User: The target is the bacterial UPF0235 protein HZ993_11205: MTPSRPRNATGDTFFAWDGDTLVVNILGKPAASKDAIGKPMGTQLKVSVTAAPKDGKATDHMVRFLAPLFGVAVADIEVVFGQESIHKQLRIKAPKKLPAVFSV

The starting design is a helical minibinder: QRASIEEFNRRYARQLAREFEELEGSPEELMDFVDSFGNPEEFLRFFRRSLSPEEFRRFERRYRRVKRLRRRMRL

The predicted pose of the binder on its target:
């Protein structure tokens, strides 16, 4: 009688909730022409930033870009892994807003 | 709640591992894939806790083999 898998198990998805924390898998696109949230690709969300992919600076820039879009402070976003990788996971604590790509 | 996140992480890790396995027969693509992860200690820890022990051992063995081949080919 246990319910089957929760909503985040209906197929490939790029995010899940851990309590009030939003967990997001990111495919980073550094050195892009603009900062932007792109389209989901299976288990990852494309996110473009203008910063070059050097010494984790593109990731730091991405976090600063994303924070206001989720209505949180930079300190509320943790890079679980991928500080120096295009493949990364972020934890966003108690977001006050969600970008449109999360509204499905 | 915790089980839902574990499954989310497992699906993600399995997808990346599958993509790596499917690059078989393309050494340049294997090296590019390895390079895309940056710091191996970070993502190997994530894969270890997200994949079954058997899946992780298989992934880790291939990953380390590609890293050794990369060093030899650089000379």
């Amino acid at each position: 009688m246990t319910p089957s898998r929760p909503r985040n198990a209906t197929g490939d998805t790029f995010f899940a909730w851990d309590g009030d924390t939003l967990v997001v898998n990111i495919l980073g696109k550094p050195a892009a022409s603009k900062d932007a949230i792109g389209k989901p690709m299976g288990t990852q969300l494309k996110v473009s930033v203008t910063a070059a992919p050097k010494d984790g600076k593109a990731t730091d820039h991405m976090v600063r870009f994303l924070a206001p879009l989720f209505g949180v402070a930079v300190a509320d976003i943790e890079v679980v892994f991928g500080q120096e990788s295009i493949h990364k996971q972020l934890r966003i604590k108690a977001p006050k807003k969600l970008p449109a790509v999360f509204s499905v | 709640q915790r089980a839902s996140i574990e499954e989310f992480n497992r699906r993600y890790a399995r997808q990346l591992a599958r993509e790596f396995e499917e690059l078989e027969g393309s050494p340049e693509e294997l090296m590019d894939f390895v390079d895309s992860f940056g710091n191996p200690e970070e993502f190997l820890r994530f894969f270890r806790r997200s994949l079954s022990p058997e899946e992780f051992r298989r992934f880790e063995r291939r990953y380390r083999r590609v890293k050794r081949l990369r060093r030899r080919m650089r000379l």

How does it sit?

Reply: All structures here are computed, and binding effects are judged by a model's score rather than measured. Binder helix 1 lies across the target's strands: I5 and F8 cover target A16 and V23, N9 hydrogen-bonds to target Q89, and Y12 and Q15 reach target Q44 and T43. On helix 2, S36 and F37 meet the target's S85–H87 stretch. On helix 3, E42 and F46 rest against target F81.

User: What does N9V/S36R do to the binder?

Reply: It underperforms the start by a wide margin in silico, with no reliable pose. Valine cannot make N9's hydrogen bond to target Q89, and arginine may crowd the spot where S36 bonds to target S85, I86 and H87. Either could be responsible.

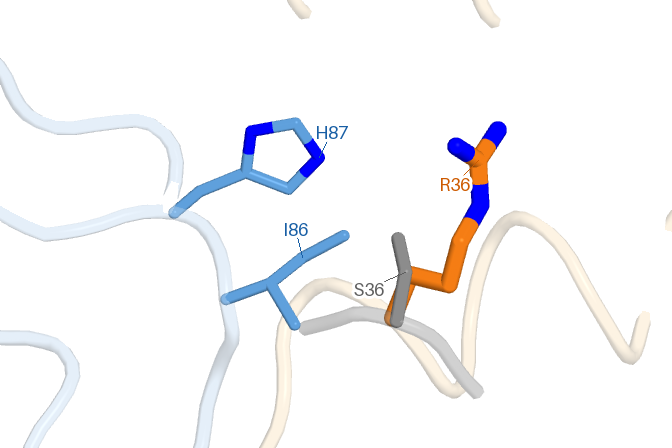
Binder S36R near target I86 and H87, with the old side chain gray, the new one orange and target residues blue. Each close-up shows one of several predicted models, with close polar atoms joined by dashes; some don't hold up in repeat predictions, and the text doesn't count them.

User: And A3I/Y12L/F43M?

Reply: This design is superior by the score and becomes the template for further substitutions. L12 keeps Y12's packing on target N25 and Q44 but gives up T43, F81 and the hydrogen bond to Q44. I3 only grazes target A16, and position 43 has no stable contact either way. A compact, nonpolar residue may suit position 12, though its contribution is not isolated.

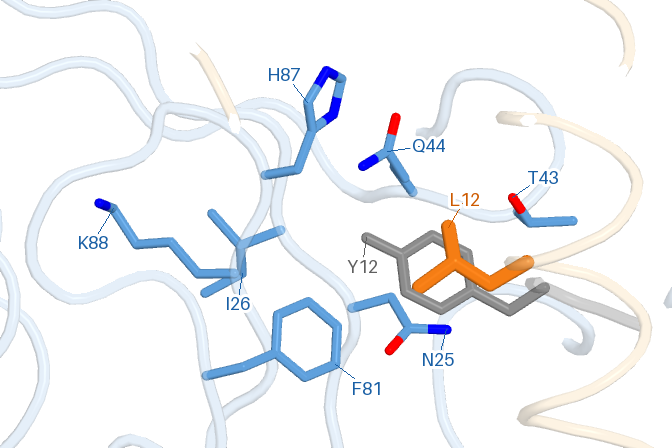
Binder Y12L among target N25, T43, Q44 and F81.

User: What about F8L/S36T?

Reply: It outperforms the template in silico and replaces it. L8 covers nearly the same target patch as F8, T13 through A16 plus V23 and N25, so a ring appears unnecessary. T36 keeps serine's backbone hydrogen bonds to target S85 and I86, and restores a bond to H87 that the previous template lacked.

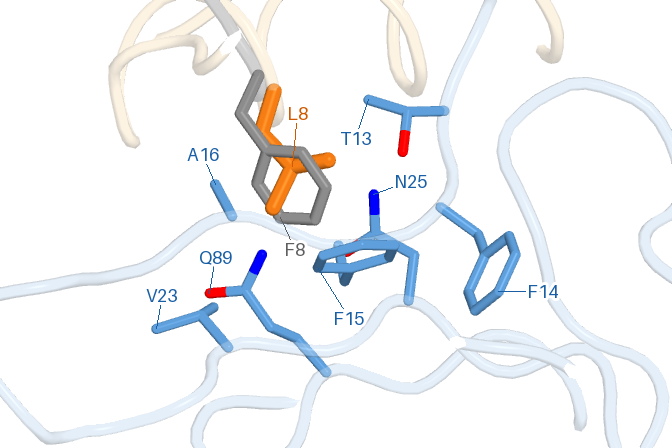
Binder F8L beside target F14, F15, A16 and V23.

User: How does L12R/E42K fare?

Reply: It is inferior by the score. R12 reaches further than leucine, hydrogen-bonding to target N25, Q44 and the backbone of I26 and K88. K42, however, loses glutamate's packing on target F81 and its bond to the G82 backbone. That loss, or the cost of burying arginine's charge, may outweigh the new bonds.

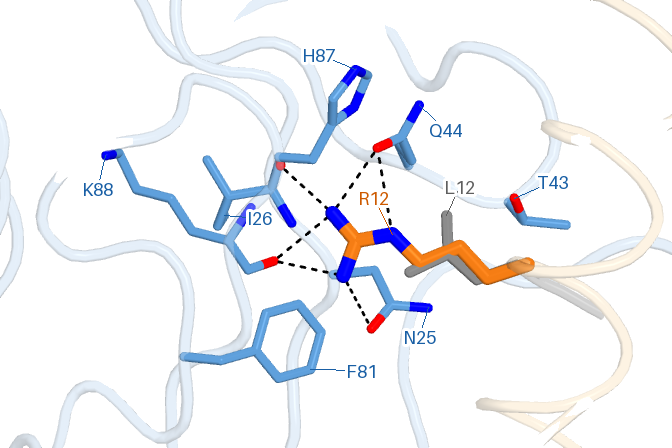
Binder L12R near target N25, I26, Q44 and K88.

User: And R2Y/L12H/F37Y?

Reply: In silico, it underperforms badly. Position 2 moves from target W17 to R5–R7, and H12 adds a hydrogen bond to target T43. Y37 only brushes target S85, losing F37's backbone bond there and its packing on H87. Binder L8 also loses target N25, and T36 its bond to H87, suggesting a wider loosening.

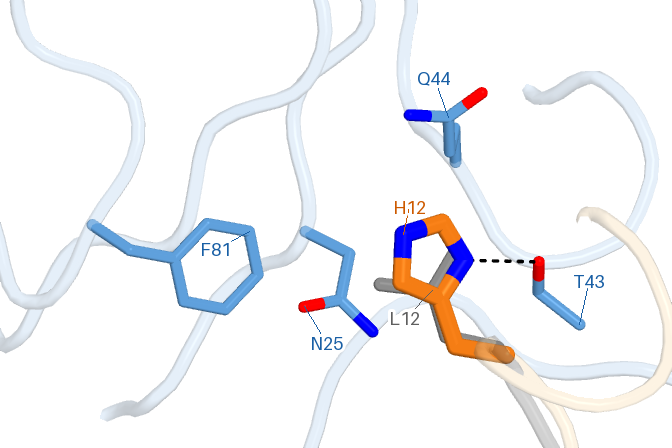
Binder L12H beside target N25, T43 and Q44.

User: What happens with I5F/T36W/F46V?

Reply: The design is far inferior by the score, and no dependable pose emerges. Larger rings may not fit where I5 meets target A16, D18 and V23, or where T36 lies against target I86. Valine may also be too short to reach target F81.

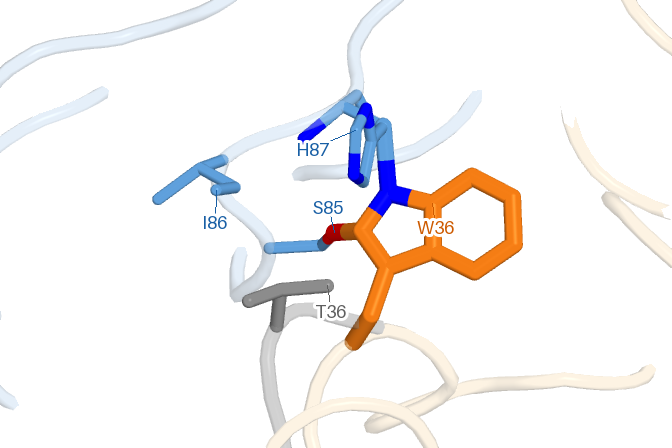
Binder T36W near target S85, I86 and H87.

User: L12K/F46L?

Reply: It underperforms heavily in silico. K12 still touches target N25, adds F81 and hydrogen-bonds to Q44, while L46 stays on target F81. Binder F37 loses its backbone bond to target S85, but the contacts hardly explain so large a drop.

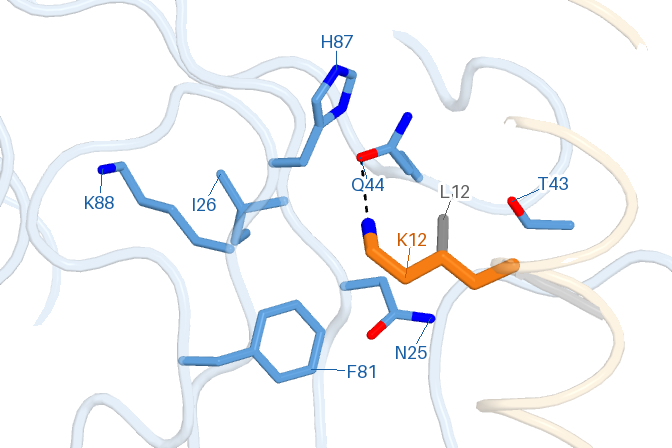
Binder L12K near target N25, Q44 and F81.

User: How about R2K/I3F/L8K?

Reply: By the score it is much inferior, with no trustworthy pose. In the template, R2 touches target W17 and I3 touches target T13. My main suspect is K8, which puts a charge where leucine covers the largely nonpolar patch around target A16 and V23.

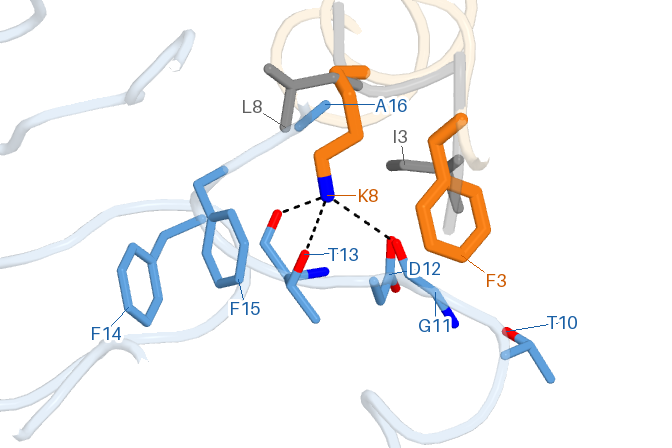
Binder L8K and I3F near target T13, F14, F15 and A16.

User: What does L12I/L16M do?

Reply: It falls far below the template in silico. I12 keeps target N25 and Q44 and adds F81, and M16 packs on target H87 as leucine does. Binder T36 loses its bond to H87. Such similar contacts leave the result largely unexplained, although isoleucine's branching near the backbone is less favorable in a helix.

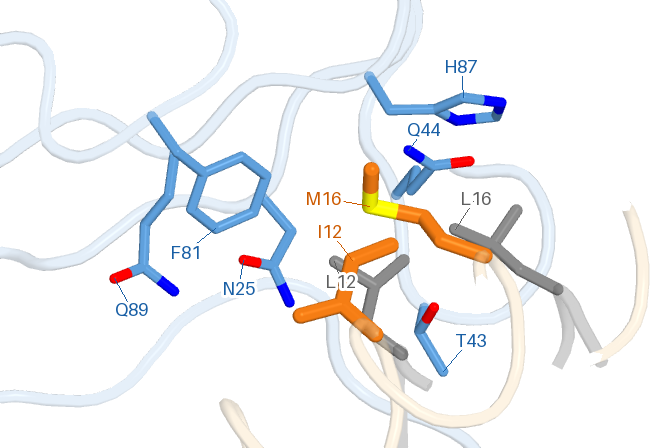
Binder L12I and L16M near target N25, Q44, F81 and H87.

User: And I3M/T36L?

Reply: This one underperforms in silico. Position 3 shifts from target T13 to D12. L36 still packs on target I86 and bonds to S85, but loses the backbone pairing with I86 and the bond to H87. A small hydroxyl-bearing residue may sit better against this loop.

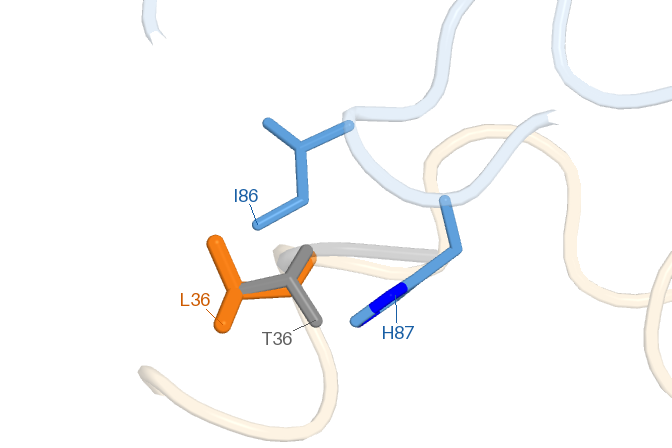
Binder T36L beside target I86 and H87.

User: What about R2K/Q15V/L16N?

Reply: It is inferior by the score, and by a lot. K2 leaves target W17. V15 still touches target T43 but cannot make glutamine's hydrogen bonds to its side chain and backbone. N16 barely reaches target Q44 and H87, replacing leucine's packing on H87. All three give something up.

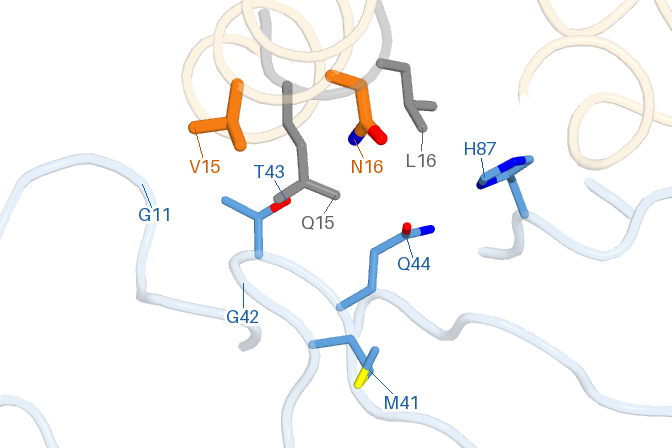
Binder Q15V and L16N near target T43, Q44 and H87.

User: I3Y/L16F?

Reply: The pair underperforms sharply in silico. Y3 stays on target T13, and F16 keeps target H87 while adding Q44. The contacts do not explain the drop, though the rings may fit less comfortably.

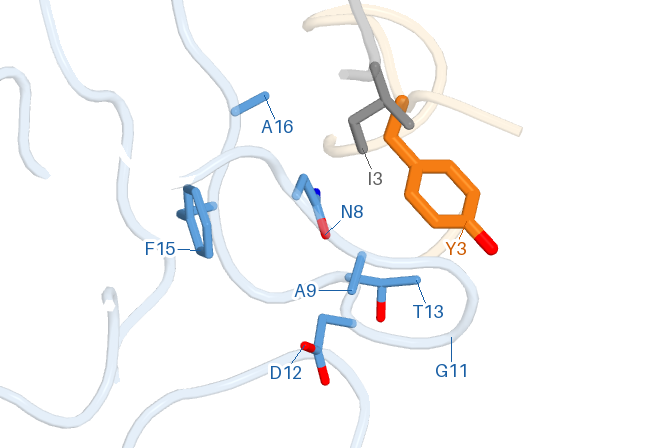
Binder I3Y near target D12, T13 and F15.

User: How does I5Q/L16F/E42Y compare?

Reply: The template is far superior by the score. Q5 keeps target V23 but trades packing on A16 and D18 for hydrogen bonds to Q89 and R91. F16 stays on target H87, and Y42 keeps target F81 but loses the G82 bond. The new polar contacts may be poor compensation for isoleucine's nonpolar cover.

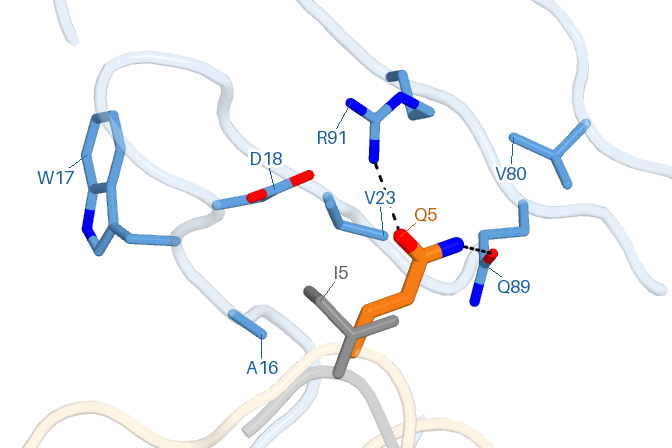
Binder I5Q among target A16, V23, Q89 and R91.

User: And R2E/E42L?

Reply: It underperforms the template in silico. E2 leaves target W17 for a salt bridge with target R5, and binder L12 gains target F81. L42 loses both target F81 and G82. With K42 and Y42, this suggests that glutamate's bond to the G82 backbone is useful, though none is tested alone.

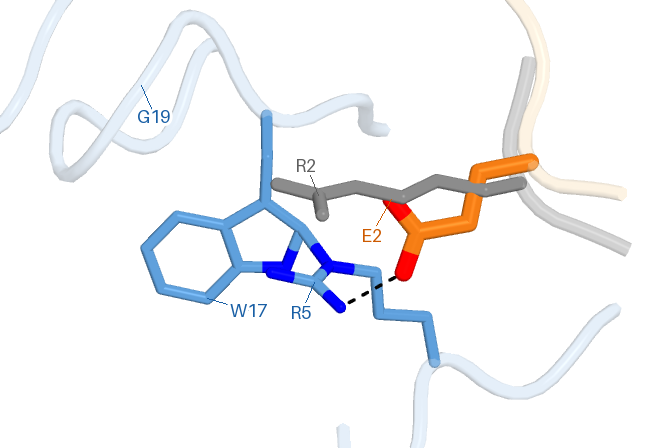
Binder R2E near target R5 and W17.

User: What happens with L16D/F46Y/R49K?

Reply: It is greatly inferior by the score and has no credible pose. Aspartate puts a short, charged group where leucine packs on target H87. Y46 adds a hydroxyl where phenylalanine meets target F81, which R49 only skims. Their effects cannot be separated.

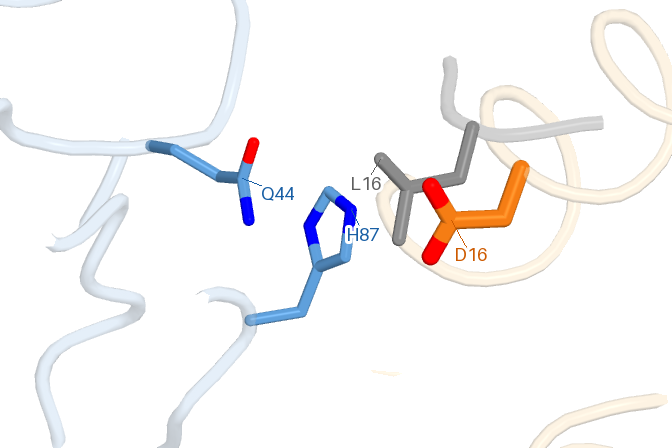
Binder L16D near target Q44 and H87.

User: L8R/R49H?

Reply: In silico it underperforms severely, and its placement is uncertain. Since R49 hardly touches target F81, R8 is the likelier cause. Like K8, it brings a charge to the patch around target A16 and V23.

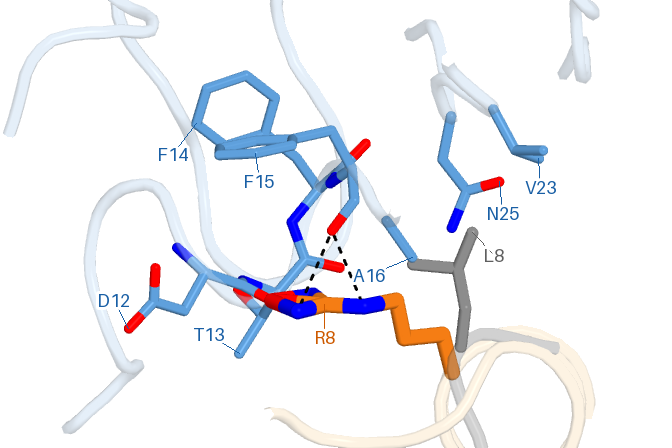
Binder L8R beside target F15, A16, V23 and N25.

User: And M31V/K67L?

Reply: It outperforms the template in silico and takes its place. Neither position, on helices 2 and 4, contacts the target steadily before or after, and binder T36 even loses its bond to target H87. The contacts do not explain the gain; an effect on the binder's own fold is possible.

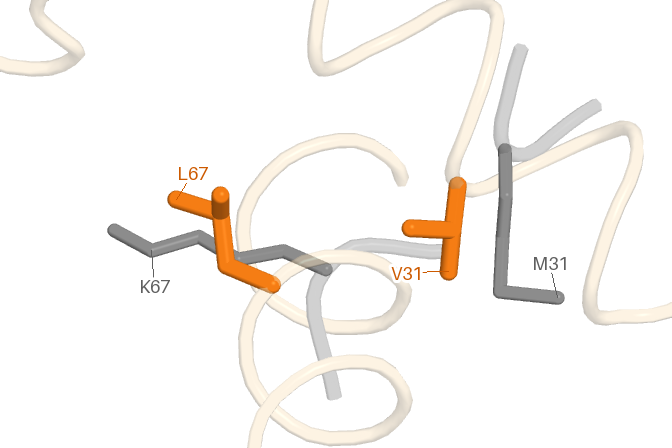
Binder M31V and K67L, with no target residue close enough to be drawn.

User: Which design is best overall?

Reply: The one carrying A3I/F8L/Y12L/M31V/S36T/F43M/K67L, which is far superior to the start by the score and has a confidently predicted interface: QRISIEELNRRLARQLAREFEELEGSPEELVDFVDTFGNPEEMLRFFRRSLSPEEFRRFERRYRRVLRLRRRMRL

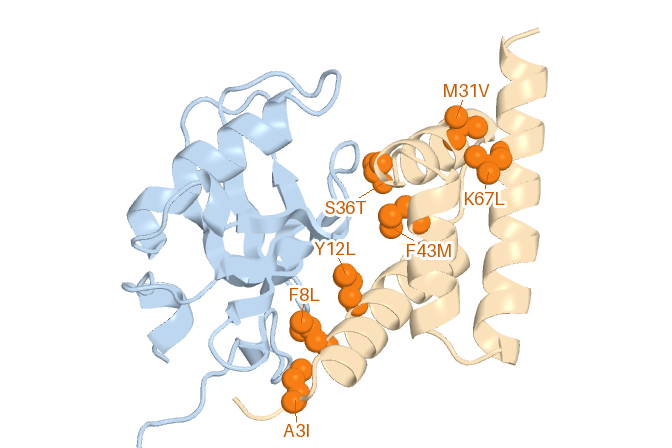
The final complex, with the target pale blue, the binder pale orange and side chains that differ from the start as orange spheres.

User: What does this target want from a binder?

Reply: Substitutions come in groups, so individual preferences are inferences. On helix 1, the predictions favor aliphatic side chains: I5 and L8 over target A16 and V23, L12 against target N25, Q44 and F81, and L16 on target H87. Beside them, the amides N9 and Q15 hydrogen-bond to target Q89 and T43.

On helix 2, they favor a small residue such as T36, pairing its backbone with target S85 and I86, with F37 on target H87. On helix 3, they favor E42 bonding to target G82 and F46 on target F81.

They disfavor positive charge at binder positions 8 and 12, bulk at 36, and replacing L16 or E42. Extra hydrogen bonds or salt bridges do not ensure better predicted binding, especially when they come at the cost of existing packing.